# Substitutions in a minibinder against a Chlamydiota uridine kinase

Our target was uridine kinase from Chlamydiota, possibly a single domain of it: MNENPSFVIGISGISGAGKSTLTKRLAKTLNATALFWDDFDEISQGPEDYVHWFETSHNYDDWIYDDLAATLKVLKRGQTIVCPATKKELIPTPYILFDAPLGYCHHATGQHIDFLICLDTPPDIALARRLLRDYRSQDNLQRVLNELERSKGFKISL

We started from this 63-residue minibinder: MELRARAENPKTGRVYLMYLDPEDRVFYFYDSDGDLVLEYKLRDPDFDPDFDEALILFLAKNA

Predicted starting complex, target first:
Amino acid sequence: MNENPSFVIGISGISGAGKSTLTKRLAKTLNATALFWDDFDEISQGPEDYVHWFETSHNYDDWIYDDLAATLKVLKRGQTIVCPATKKELIPTPYILFDAPLGYCHHATGQHIDFLICLDTPPDIALARRLLRDYRSQDNLQRVLNELERSKGFKISL
Amino acid sequence: MELRARAENPKTGRVYLMYLDPEDRVFYFYDSDGDLVLEYKLRDPDFDPDFDEALILFLAKNA
């Protein structure tokens, strides 16, 4: 059993802004286990109506990612765990990189982040990418999002 | 200067601002008191490899 607790470095920012790429590169260089929020999407819950959620509560704790939170907790205590999302064995390395799009705003997972790096991505780009996840893509929507990408100089991806 | 990232240590309450100056070709990282905590001269025409290295040096000292 690892007697030294792992140090969790969170990386927040929008999907496609370089967040997961940076997480992977830092994990490789630091020889560190990496966790990715999006890997837990299929075993987690979010608001059913994202537009309604955004217009009303706008509470990031409405995302229920309890398996991710538990995985972080176990690793941070120095214990190996089989990731419930990926089924891969995760080792509690001295640093753990966490691709954490909601950062500290999601308290159940954010409480485990010891140090947060937030990539400086405009909030309207981040919102556009989140809305894409919750609606069926159509050619018209993709064209509008491509225009936004060009005007802001960022990528919006599903 | 262009702000590329922010960092936060909730246990100390310290916040860091990570700038790129493309004319000087330097990364300047400042703490919340305005003190320079890292100055990293770019070596690569592509900023990403130097940003990764600057981050690793910064984390070793400040995380």

At the site, the binder's first strand paired with the target strand running from F115 to L119, which is flanked by D114 and D120, with target Y104 nearby. The binder's helix lay across target L22, R25, L26 and T29 and reached toward F7, I9 and F115. All the structures and outcomes that follow were predicted computationally, and none has been tested by experiment.

## A7T/A63P

Let's begin with two binder alanines: A7, in the first strand, touched target F115 and I117, while the terminal A63 touched target F7 and F115. With A7T/A63P, predicted affinity was far lower, and no reliable complex emerged. Threonine may have brought an unwelcome hydroxyl to a hydrophobic patch, or proline may have distorted the end of the helix.

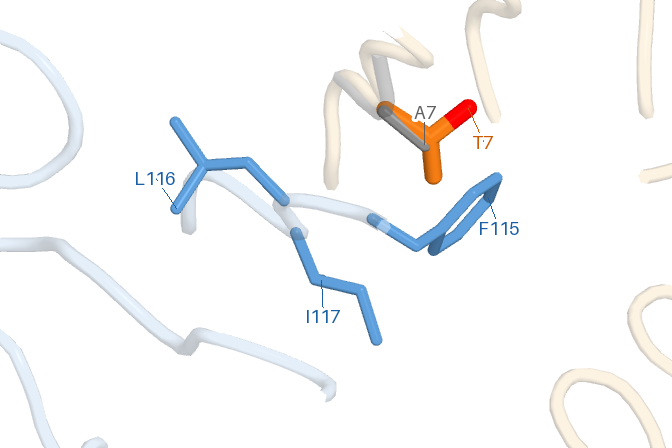
A7T beside target F115, L116 and I117, with the old side chain in gray, the new one in orange and target residues in blue. Only one of the repeated predictions is pictured each time, with dashes for its possible hydrogen bonds; the discussion ignores those that don't recur across predictions.

## L3R/I56F

Binder L3 rested against target D120, and helix residue I56 against target L26 and T29. The L3R/I56F variant scored below the parent sequence. R3 formed a salt bridge with D120, and binder L55 reached target I117, but F56 traded L26 for L30. Perhaps the ring fitted poorly against the target helix, outweighing the new charge pair.

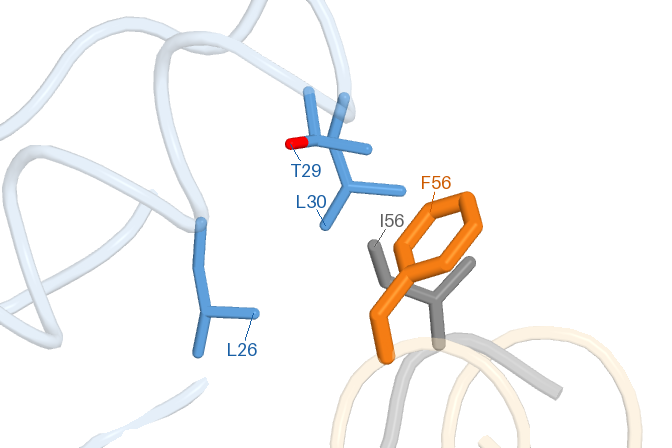
I56F with target L26, T29 and L30.

## R4K/F58A

Binder R4 hydrogen-bonded to target D120, backbone to backbone, and F58 in the helix leaned on target F115. Predicted binding was greatly reduced by R4K/F58A, with no dependable placement of the binder. Lysine keeps the charge while alanine removes a whole ring, so F58A is the likelier cause, though neither was tested alone.

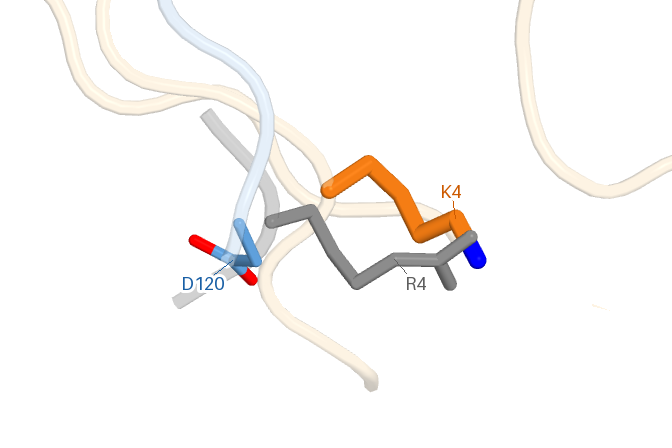
R4K with target D120.

## L3V/A5H

Next came L3V/A5H, on the strand where binder L3 met target D120 and A5 met target L119. This variant scored far below the parent sequence, and its binding mode was uncertain. Histidine may have been too bulky or polar to sit between the strand and the target.

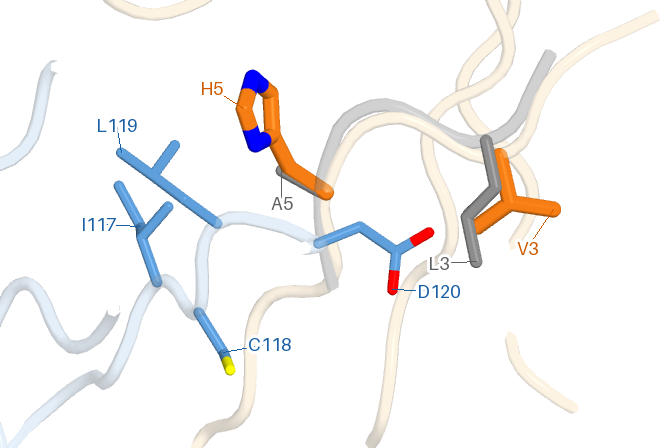
L3V/A5H laid onto the earlier design's pose, with target I117, C118, L119 and D120.

## E8D/Y16M

Binder E8 lay against target Y104 and paired its backbone with L116, while Y16, on the second strand, touched target F115. E8D/Y16M gave a much lower predicted affinity and no trustworthy pose. Aspartate is shorter and a poor strand former, and methionine gives up an aromatic ring; either could have mattered.

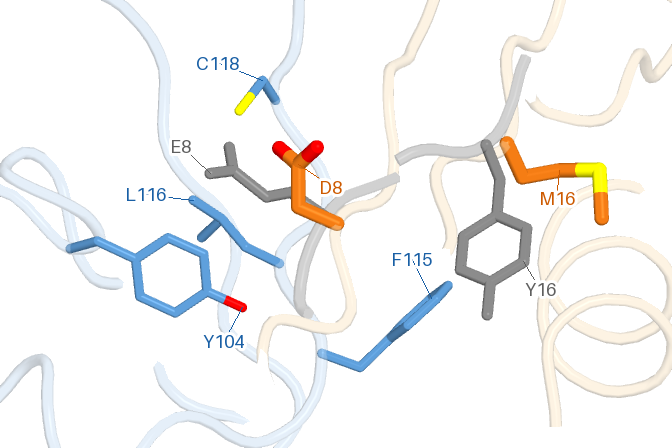
E8D/Y16M with target Y104, F115, L116 and C118.

## L55E/N62V

In the binder's helix, L55 contacted target L22, and just beyond it N62 grazed target F115. After L55E/N62V, predicted binding was sharply reduced, and the complex could not be modelled with confidence. A plausible reason is the cost of burying a carboxylate against leucine.

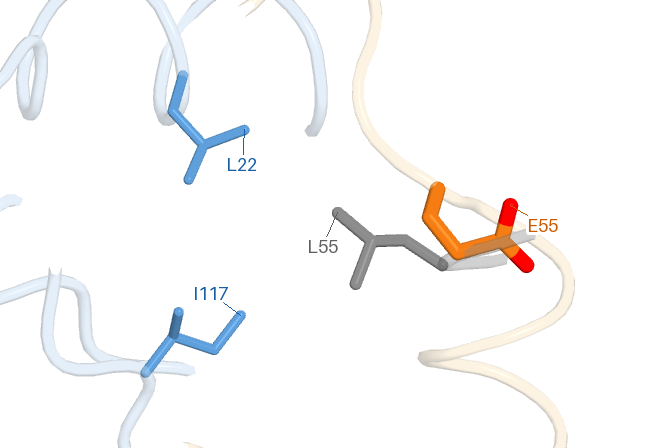
L55E with target L22 and I117.

## L3R/L59I

Here L3R, facing target D120, returned alongside L59I, where the binder's leucine had touched target I9 and F115. Predicted affinity was higher, and this variant became the parent sequence.

R3 again formed its salt bridge, and I59 added target Y95 to its neighbors. Binder F51 also took up contact with target L119 as A5 lost it. Charge pairing and a better hydrophobic fit may both have helped. Since L3R appeared in both variants, I56F now looked the likelier source of the earlier decline.

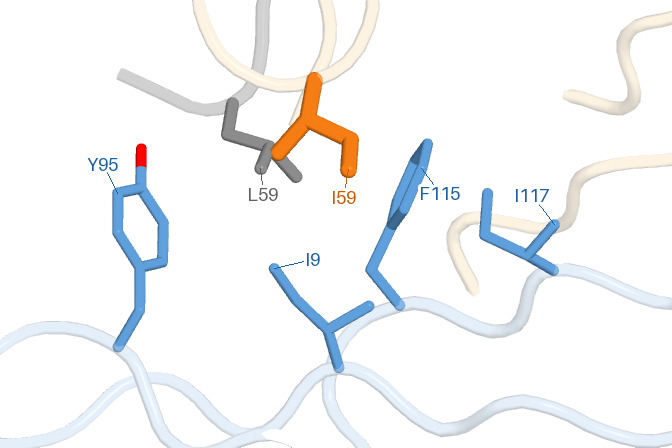
L59I with target I9, Y95, F115 and I117.

## R4D/D52Q

Besides its backbone bond to target D120, binder R4 now hydrogen-bonded to the backbone of target G153 and touched F154. Binder D52 lay against target R25 and L26, forming a salt bridge with the arginine. R4D/D52Q scored far below the parent sequence and yielded no convincing complex. It put a negative charge near D120 and removed one from R25, both probably unfavorable.

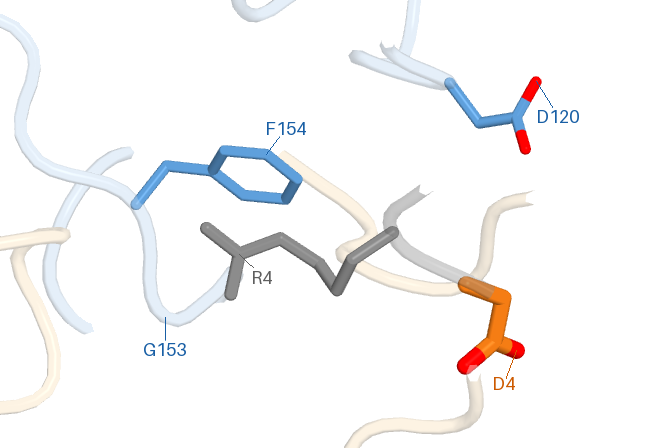
R4D laid onto the earlier design's pose, with target D120, G153 and F154.

## E8I/P10G

Now consider the far end of the binder's strand, where E8 touched target Y104 and paired with L116, and loop residue P10 touched target Y104 and D114. With E8I/P10G, predicted binding was greatly improved, and both substitutions were carried forward.

I8 preserved the glutamate's contacts, while the backbone of G10 hydrogen-bonded to Y104 and to the backbone of D114. Binder R3 also settled against target D120, and R6 regained a salt bridge there. The chemistry suggests why: isoleucine favors strands and suits an aromatic neighbor, and glycine supplies the amide hydrogen that proline lacks. We cannot divide the credit between them.

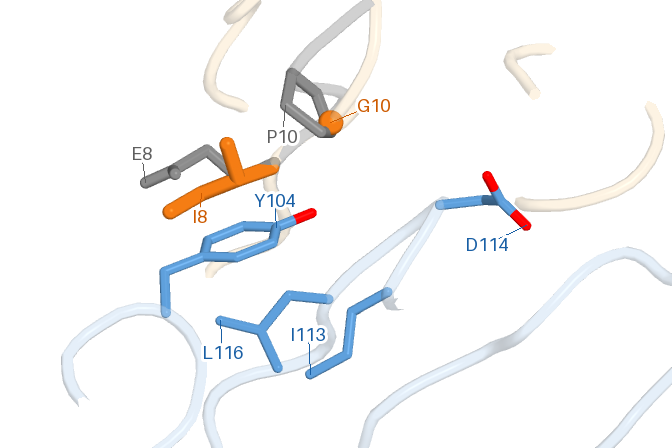
E8I/P10G with target Y104, I113, D114 and L116.

## R4F/N9Y

R4F/N9Y placed aromatic rings in the binder's strand, where R4 paired with target D120 and N9 touched target F115. Predicted affinity was far lower, and the binder found no well-defined position. Crowding at position 9 or the loss of positive charge near D120 might explain it.

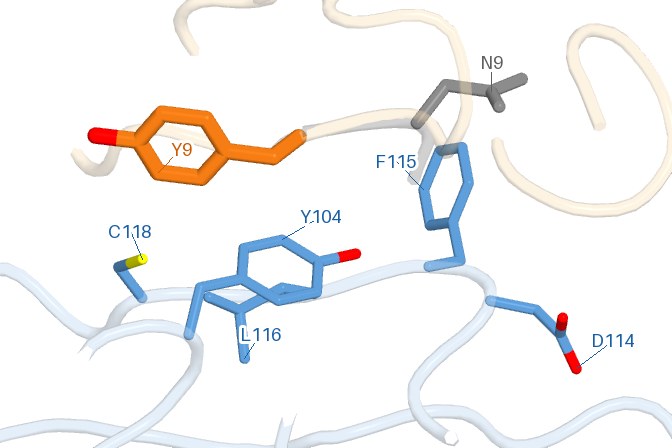
N9Y laid onto the earlier design's pose, with target Y104, D114, F115, L116 and C118.

## A5L/N62P

Binder A5 by now only brushed target I117 through D120, and N62 only brushed target F115. The A5L/N62P variant scored well below the parent sequence.

L5 did reach I117 and L119, but P62 made no stable contact and the binder shifted. R3 lost its salt bridge to D120, and R4 its backbone bond. As may have happened with histidine, a larger side chain at position 5 seems to have wedged this end of the strand away, although the proline could have contributed.

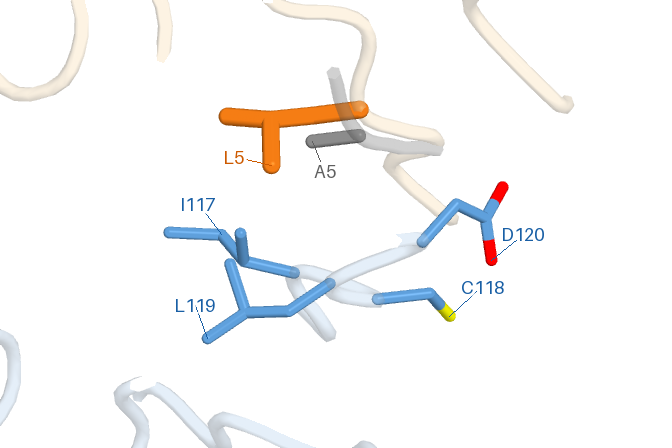
A5L with target I117, C118, L119 and D120.

## A7L/A63S

We return to the first pair of alanines, with binder A7 now touching target F115 and binder A63 touching target F7. A7L/A63S improved predicted binding and became the new parent sequence. L7 spanned F115 and I117, and S63 reached both F7 and F115. Leucine probably filled this hydrophobic patch better than alanine or threonine, while serine kept the terminus small, but their effects were not separated.

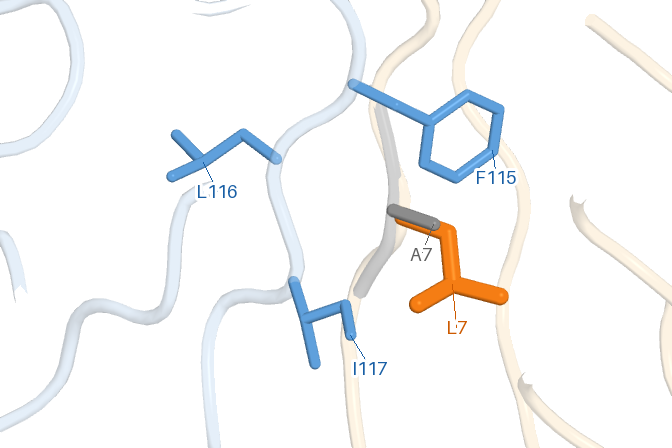
A7L with target F115, L116 and I117.

## G10V/D52Q

The backbone of binder G10 bonded to target Y104 and D114, while D52 touched target L26 and formed a salt bridge with R25. Predicted affinity was lower for G10V/D52Q.

V10 kept the D114 bond but met Y104 without a hydrogen bond. Q52 offered R25 a hydrogen bond in place of the salt bridge and left L26, and binder D48 lost its own salt bridge to R25. Weaker polar pairing at either site could account for the drop.

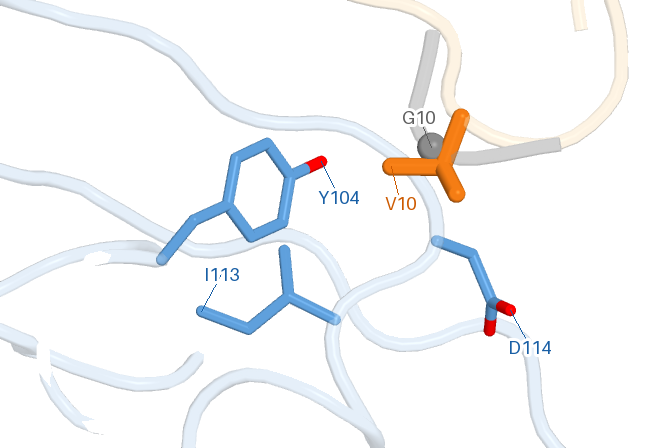
G10V with target Y104, I113 and D114.

## F58Y/S63M

Binder F58 and S63 both touched target F115, and S63 also met target F7. F58Y/S63M scored below the parent sequence. Y58 stayed against F115, but M63 exchanged F115 for Y95, and binder I59 lost target I117. The longer terminal side chain may have unsettled the helix's fit, or the tyrosine hydroxyl may have been poorly accommodated.

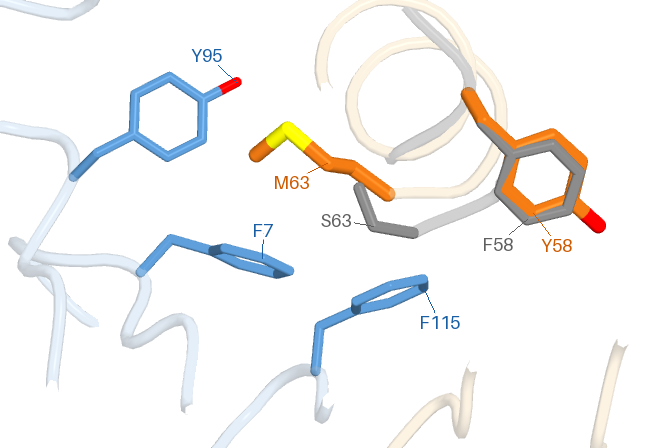
F58Y/S63M with target F7, Y95 and F115.

## I8L/F58Y

Binder I8 lay against target Y104 and L116 and paired with the L116 backbone, while F58 sat against target F115. These conservative substitutions, I8L/F58Y, reduced predicted binding. Both residues kept the same partners, so the contacts offer no explanation. Leucine's weaker preference for strands is one possibility, and F58Y, shared with the previous variant, is another.

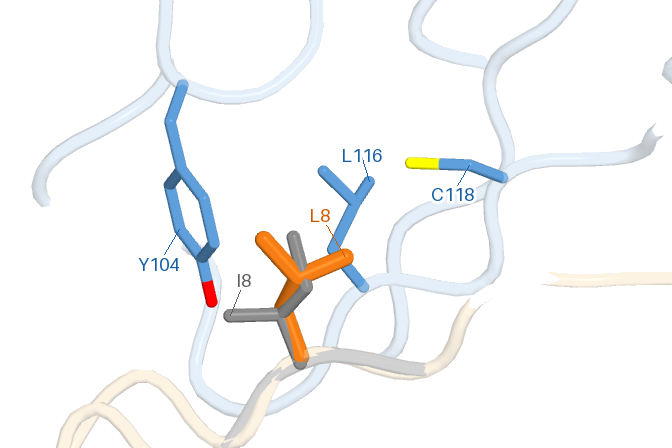
I8L with target Y104, L116 and C118.

## N9F/L55V

Binder N9 touched target F115, and L55 bridged target L22 and I117. For N9F/L55V, predicted affinity was much lower, with no credible docking arrangement. As with N9Y, a ring may have been too large at position 9. Valine is also shorter than leucine and less suited to a helix.

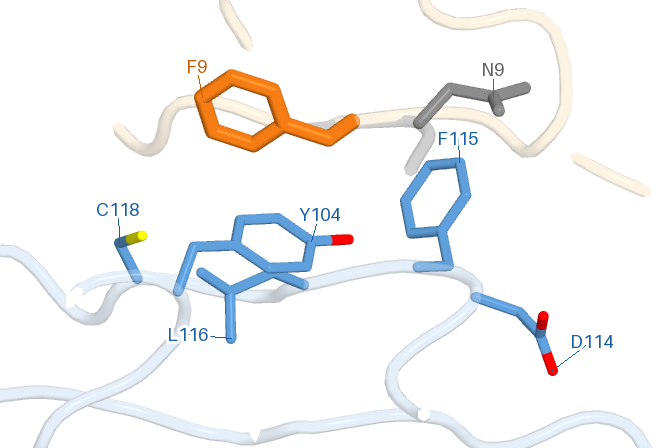
N9F laid onto the earlier design's pose, with target Y104, D114, F115, L116 and C118.

## I8L/F58D

I8L/F58D altered the binder's contacts with target Y104 and L116 at position 8, and with target F115 at position 58. The variant scored far below the parent sequence.

L8 held L116 but lost Y104, and D58 made no lasting target contact. Binder D52 left target R25 and L26, while binder E53 formed a salt bridge with R25 and binder D50 with target R129. Because I8L cost less when paired with F58Y, the charge replacing the ring probably caused the larger drop.

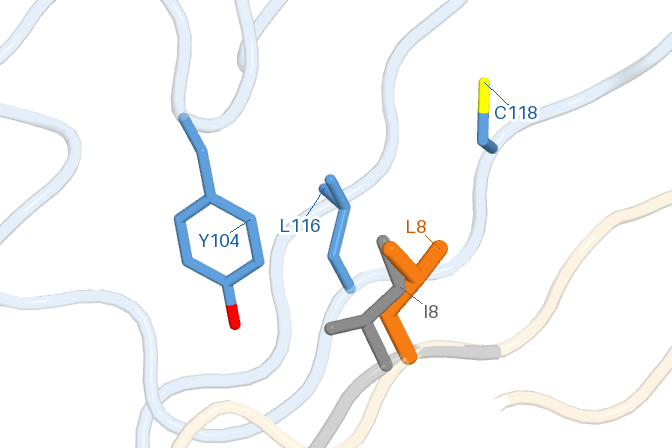
I8L with target Y104, L116 and C118.

## What the target wants from a binder

The best design carried L3R/A7L/E8I/P10G/L59I/A63S. It scored far above the starting sequence, and its interface was predicted with confidence: MERRARLINGKTGRVYLMYLDPEDRVFYFYDSDGDLVLEYKLRDPDFDPDFDEALILFIAKNS

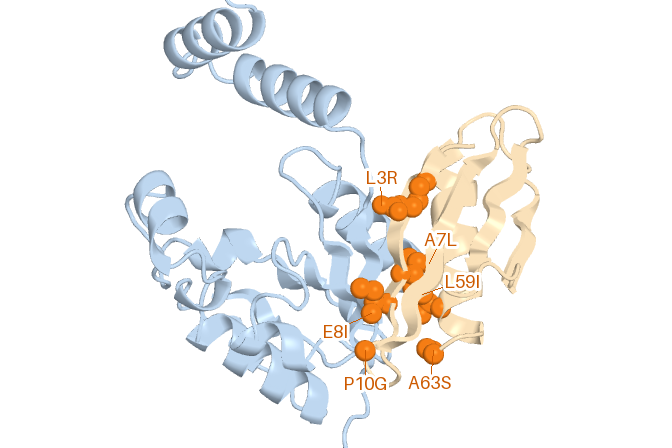
The final complex, with the target in pale blue, the binder in pale orange and side chains that differ from the start as orange spheres.

So what should we take away? The predictions favor a binder strand whose backbone pairs with target D120, C118, L116 and D114, through binder positions 4, 6, 8 and 10. Along it, they favor arginines near D120, leucine at 7 over target F115 and I117, isoleucine at 8 beside Y104, and glycine at 10.

On the binder's helix, they favor a hydrophobic face of F51, L55, I56, F58 and I59, covering the target from L22, L26 and L119 across to F7, I9 and F115. Binder D48 and D52 supply negative charge for target R25, and a small residue suits position 63.

They argue against bulk at binder positions 5, 9 and 56, acidic or smaller residues at 55 and 58, replacing R4 or D52, and proline at 62 or 63. Because substitutions always came in pairs, each of these single-position preferences remains an inference.